Shaping a minibinder against a CdiI immunity protein domain-containing protein

The target is a CdiI immunity protein domain-containing protein.

Target sequence: MSIYSNIDKYIDYFSNTNREFCIIVSGYPEYEDELYNFIDEVYKSDLLKKDYRPYLESLEDSEELFNIIGTEEIIEYIDMADFETVKALLTYYVRWHRFDDEAWEWVAETGIFFKLLNRIKEIVG

Starting binder sequence: GEEEEVYRYYRAVARYYHARRRELPPDSPEIKALERLSVKMPYAFVGFDPESVRRRPRIRARFREAYAEAAPYLPPYGEYNALRFLALLE

Every structure and outcome here is a computed prediction, and none comes from a measurement.

What does A14V+R55P do to the starting binder? Predicted binding is essentially unchanged, so the starting binder remains the baseline. In its first helix, Val14 rests against target Asp100 just as alanine does. Position 55, in the third helix, has no lasting contact with the target as either arginine or proline. Elsewhere, binder Arg15 gains a hydrogen bond to the backbone of target Gly27, while binder Val39 leaves target Trp96 and Trp106.

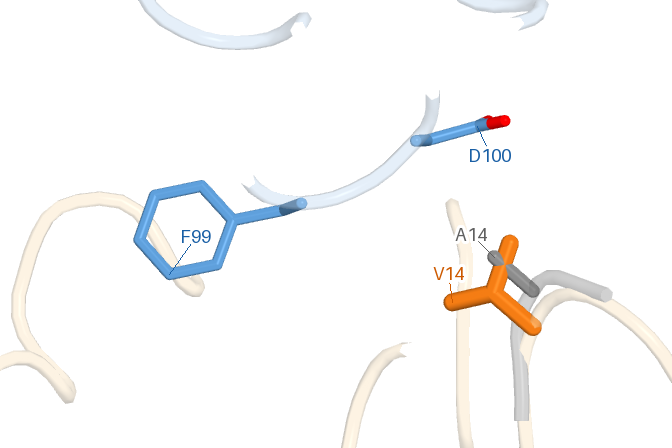
A14V beside target Phe99 and Asp100, with the old side chain in gray, the new one in orange and the target's residues in blue. Only one of the repeated predictions is pictured each time, with dashes for its possible hydrogen bonds; only those that persist from model to model count as bonds in the text.

How does Y7Q+Y43E compare? It improves predicted binding and becomes the baseline. In the binder's first helix, Gln7 keeps the tyrosine's contact with target Phe99 and adds a hydrogen bond to target Arg98. In the second helix, Tyr43 has no regular partner, and Glu43 only grazes target Phe66. The new bond from the flexible glutamine is a plausible source of the gain, but the two mutations are not tested separately.

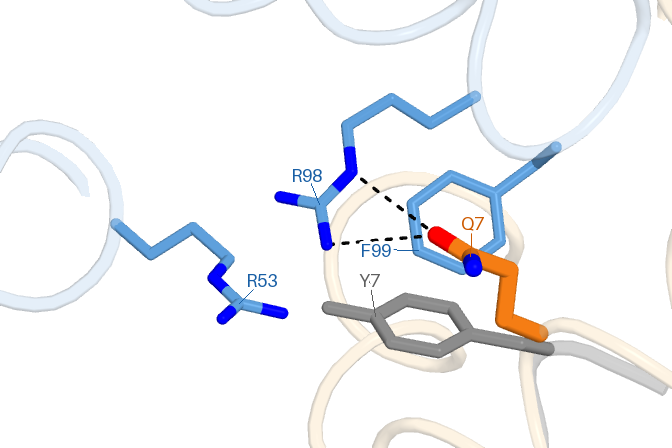
Y7Q with target Arg53, Arg98 and Phe99.

What follows from P42A+F45V, both in the binder's second helix? Predicted binding is greatly improved, and both mutations are carried forward. Pro42 only brushes target Phe66, whereas Ala42 sits against target Trp96. Phe45 lies across target Leu56, Phe66, Ile69 and Tyr92, whereas Val45 meets target Phe99. Binder Tyr10 also gains hydrogen bonds to target Trp96 and Asp100. Together, the smaller side chains seem to let the binder settle into a new position against the target's aromatic residues.

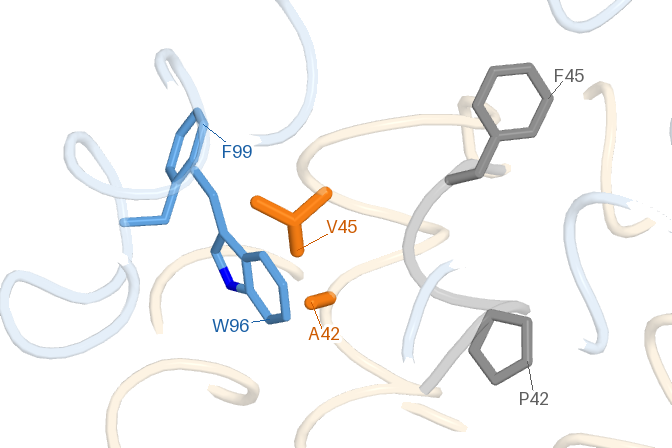
P42A+F45V with target Trp96 and Phe99, the old binder superimposed on the new pose.

Does A14I+F48V make a difference? Yes, it sharply reduces predicted binding, and the baseline stays. Ile14 presses on target Asp100, which Ala14 now hardly reaches, and binder Tyr10 loses its hydrogen bond to that aspartate. In a binder loop, Phe48 covers target Glu57 and Phe66, but the shorter Val48 contacts target Arg53 instead. Crowding near the aspartate, lost packing in the loop, or both could be responsible.

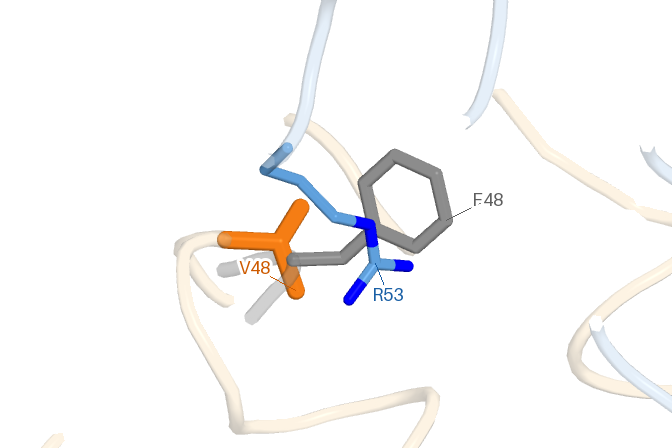
F48V with target Arg53, the old binder superimposed on the new pose.

What happens with A42G+E43R in the second helix? Predicted binding is strongly reduced, and the design is dropped. Without alanine's methyl group, Gly42 only skims target Trp96 and Tyr92. Glu43 by now lies against target Phe66 and Ile69, and Arg43 keeps those contacts while adding hydrogen bonds to the target backbone at Phe66, Asn67 and Ile69. However, binder Lys40 loses its own bond to that backbone, and binder Val39 leaves target Trp96. The added bonds may not repay the lost packing, and glycine also tends to loosen a helix.

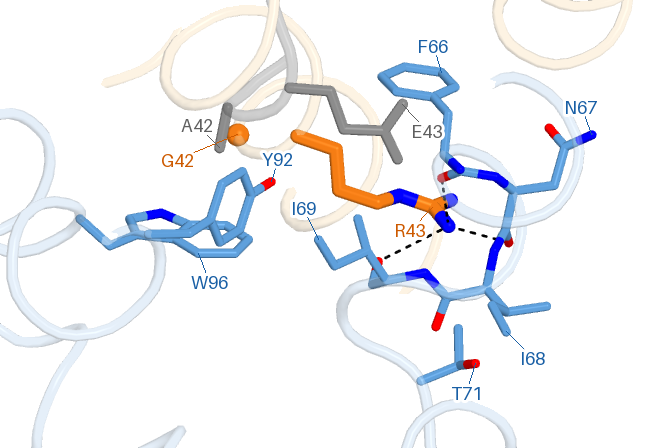
A42G+E43R among target Phe66, Asn67, Ile69, Tyr92 and Trp96.

How does A14F+E35M fare? Predicted binding is greatly reduced, so neither mutation is kept. In the baseline, Ala14 sits at the edge of target Asp100, and Glu35, in the second helix, hydrogen-bonds to target Trp106. The variant cannot be placed reliably on the target, so its contacts are unknown. Phenylalanine may be too bulky at position 14, and methionine is a poor substitute for a carboxylate as a hydrogen-bond acceptor.

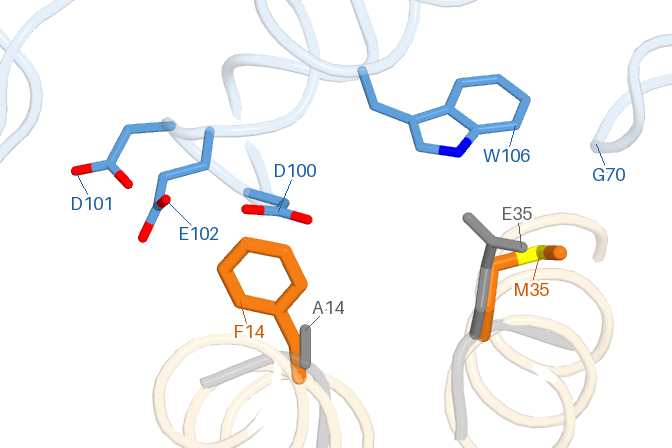
A14F+E35M overlaid on the baseline pose, near target Gly70, Asp100, Asp101, Glu102 and Trp106.

What is the effect of K40R+F48L? It leaves predicted binding about unchanged, and the baseline stands. In the second helix, Arg40 preserves lysine's hydrogen bond to the backbone of target Phe66 and adds one to target Asn67. Leu48, unlike valine, retains the packing against target Glu57 and Phe66. Meanwhile, binder Val46 loses contacts with target Tyr52 and Arg53, and binder Arg56 loses its salt bridge to target Glu63, so gains and losses may cancel.

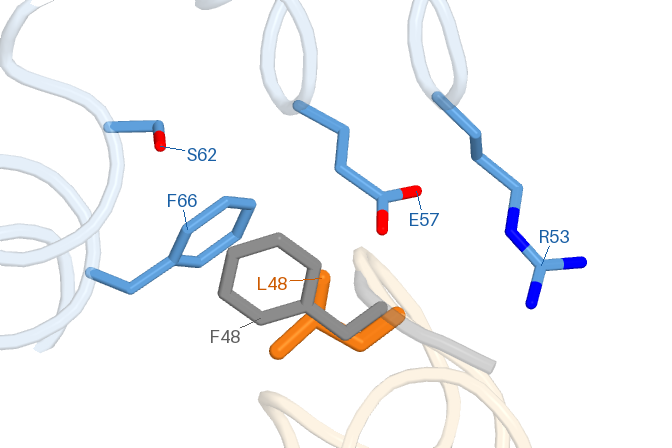
F48L with target Arg53, Glu57, Ser62 and Phe66.

Where does Y17W+A42D lead? To much reduced predicted binding, and the design is set aside. Tyr17, in the first helix, makes only glancing contact with target Trp106, while Ala42 fits against target Trp96. No dependable model of the new complex emerges. Burying a charged aspartate against an aromatic ring is likely to be costly, although the larger Trp17 could also contribute.

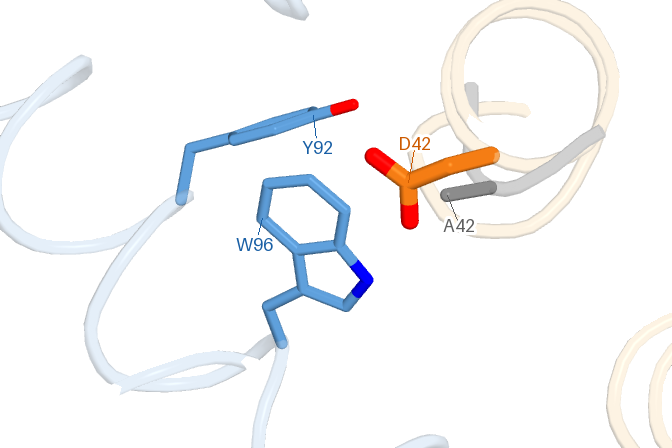
A42D overlaid on the baseline pose, beside target Tyr92 and Trp96.

What about E35F+R62N? This pair reduces predicted binding by a wide margin and is not retained. Phe35 touches target Trp106 but cannot make glutamate's hydrogen bond to it. In the fourth helix, Arg62 lies along target Asn67 and bonds to the backbone of target Glu63, whereas the shorter Asn62 bonds only to that asparagine. Binder Tyr10 also loses its bond to target Asp100. The original polar contacts appear to be worth more than their replacements.

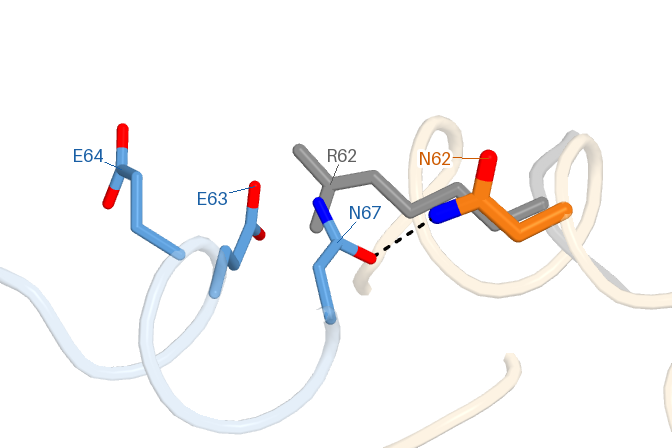
R62N with target Glu63, Glu64 and Asn67.

How does the binder respond to Y17H+A42V? Its predicted binding is greatly reduced, and the baseline holds. The mutations alter Tyr17's faint contact with target Trp106 and Ala42's close one with target Trp96, but the new arrangement is too uncertain to interpret. Designs with glycine, aspartate or valine at position 42 all fall well behind, which suggests a space suited to a methyl group. Each carries a second mutation, however, so this remains an inference.

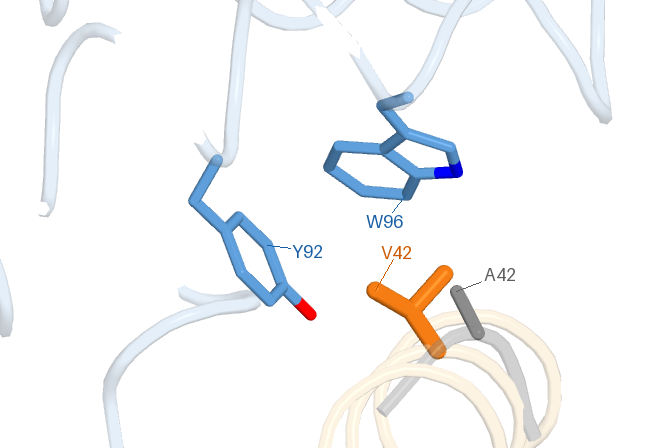
A42V overlaid on the baseline pose, beside target Tyr92 and Trp96.

What comes of K40A+S52W? Predicted binding is sharply reduced, and both mutations are discarded. Ala40 cannot make lysine's hydrogen bond to the backbone of target Phe66. In the third helix, Ser52 hydrogen-bonds to target Glu57, whereas Trp52 spreads over target Glu57, Ser62, Glu63 and Phe66. Binder Val39 parts from target Trp106, and binder Val46 loses contacts with target Tyr52 and Arg53. The large ring may gain local contact at the expense of the wider fit.

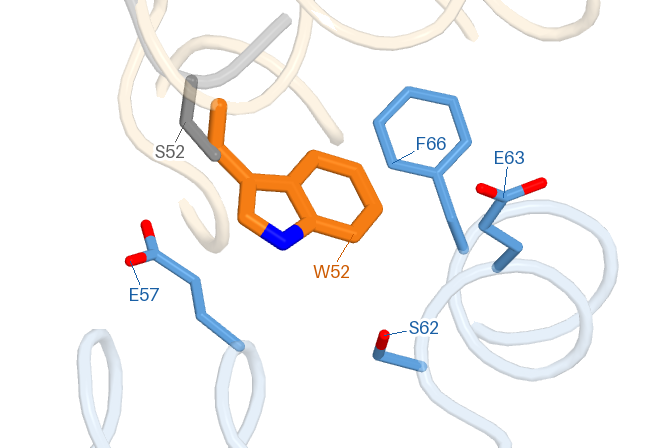
S52W with target Glu57, Ser62, Glu63 and Phe66.

What do the two glutamines of R21Q+K40Q bring? They leave predicted binding greatly reduced and are not adopted. In the baseline's first helix, Arg21 forms salt bridges with target Glu102 and Glu105, while binder Lys40 bonds to the backbone of target Phe66. The variant has no trustworthy bound structure. Neutral glutamine cannot form salt bridges, so lost attraction to the acidic patch is a reasonable explanation, though position 40 may matter too.

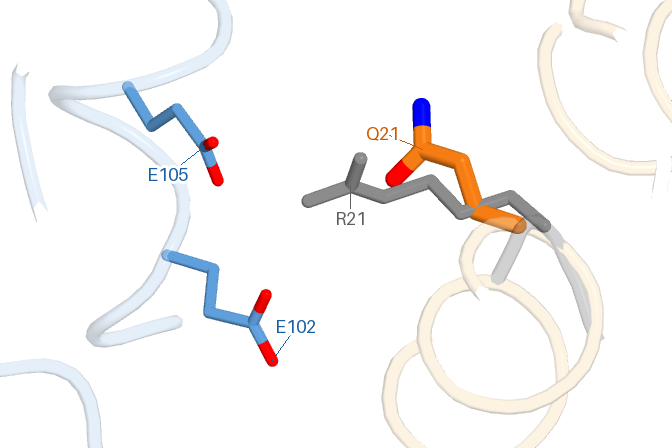
R21Q overlaid on the baseline pose, facing target Glu102 and Glu105.

How does F48L+F63M turn out? Predicted binding is improved, and this design becomes the baseline. Leu48 lies against target Glu57 and Phe66 as phenylalanine does. Position 63, in the binder's fourth helix, has no persistent target contact before or after. Some contacts elsewhere disappear, including that of binder Val46 with target Tyr52, so the contacts do not explain the gain. Since F48L brings no benefit alongside K40R, Met63 may help within the binder's own fold, but no design isolates it.

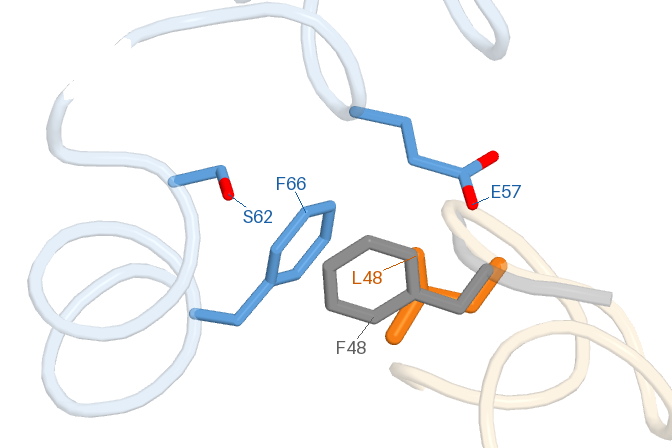
F48L with target Glu57, Ser62 and Phe66.

What does Y10V+R11N do in the first helix? It strongly reduces predicted binding, leaving the baseline in place. Tyr10 hydrogen-bonds to target Trp96 and Asp100 and rests on target Phe99, whereas Val10 scarcely reaches that phenylalanine. Arg11 lies along the same ring and bonds to the target backbone at Arg98 and Phe99, and Asn11 keeps only the latter bond. Both replacements seem too short to combine packing with hydrogen bonding.

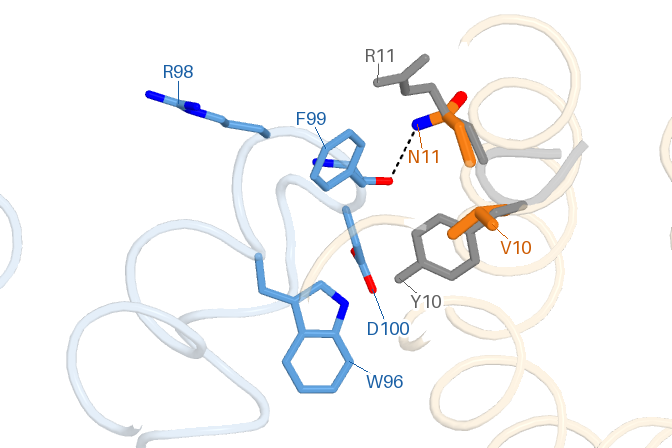
Y10V+R11N with target Trp96, Arg98, Phe99 and Asp100.

And how does R11N+R21F compare? Predicted binding is again greatly reduced, and the pair is left behind. The prediction offers no clear placement for this binder, so only the old contacts can be read. These are Arg11's hold on target Arg98 and Phe99, and Arg21's salt bridges to target Glu102 and Glu105. Phenylalanine, like glutamine, removes the charge facing those glutamates, but R11N also appears in the preceding design and may share the blame.

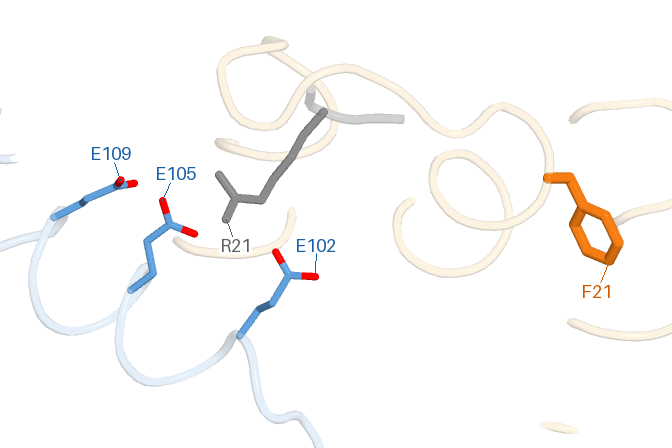
R21F overlaid on the baseline pose, near target Glu102, Glu105 and Glu109.

What results from G47W+R56H? Predicted binding is heavily reduced, so the baseline is kept. Gly47, at the end of the second helix, lightly touches target Arg53, Phe66 and Tyr92, whereas Trp47 contacts target Leu56, Ser62, Leu65, Phe66, Ile69 and Tyr92. In a binder loop, His56 hydrogen-bonds to target Glu57 but lacks arginine's salt bridges to target Glu57 and Glu63. The lost charge pairing may outweigh the added packing, or the tryptophan may strain the fit.

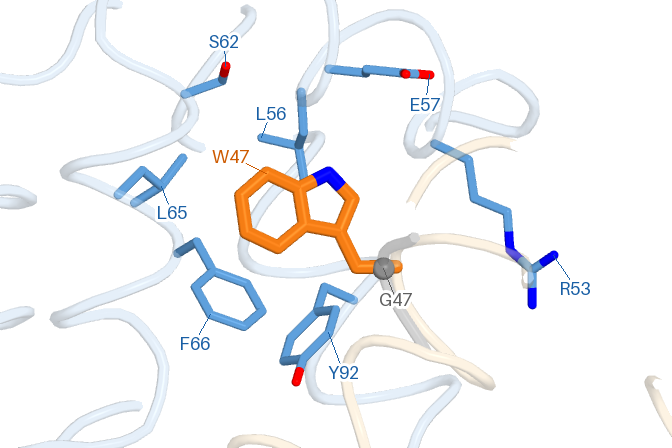
G47W among target Arg53, Leu56, Ser62, Leu65, Phe66 and Tyr92.

The best design overall carries Y7Q+P42A+Y43E+F45V+F48L+F63M. Its predicted binding is greatly improved over the start, and its interface is modelled with confidence.

Final binder sequence: GEEEEVQRYYRAVARYYHARRRELPPDSPEIKALERLSVKMAEAVVGLDPESVRRRPRIRARMREAYAEAAPYLPPYGEYNALRFLALLE

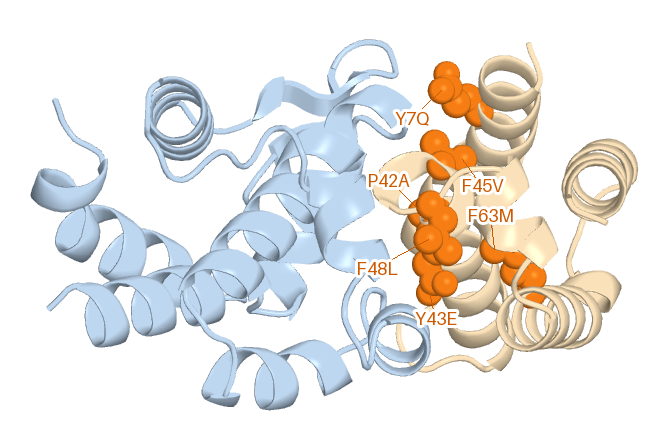
The final complex, with the target in pale blue, the binder in pale orange and the side chains that differ from the start as orange spheres.

The predictions favor compact nonpolar side chains on the binder's second helix, where Val39, Ala42, Val45 and Val46 meet the target's aromatic surface of Tyr92, Trp96, Phe99 and Trp106. Nearby, leucine at binder position 48 is long enough to cover target Glu57 and Phe66. On the first helix, they favor residues that both pack and hydrogen-bond, with Tyr10, Arg11 and His18 engaging the target from Trp96 to Glu102, and Gln7 resting on target Phe99.

Around this center, the predictions favor positive charge facing the target's glutamates: binder Arg21 and Arg22 at the patch formed by target Glu102 and Glu105, and binder Arg55 and Arg56 at that formed by target Glu57 and Glu63. They also favor keeping hydrogen-bonding side chains at binder positions 35, 40, 52 and 62. Because the mutations come in pairs, individual warnings are tentative. The computed results argue against replacing the binder's Ala42, shortening its Tyr10 or Arg11, removing the charge at positions 21 or 56, and placing bulky side chains at positions 14, 47 or 52, even when they touch more of the target.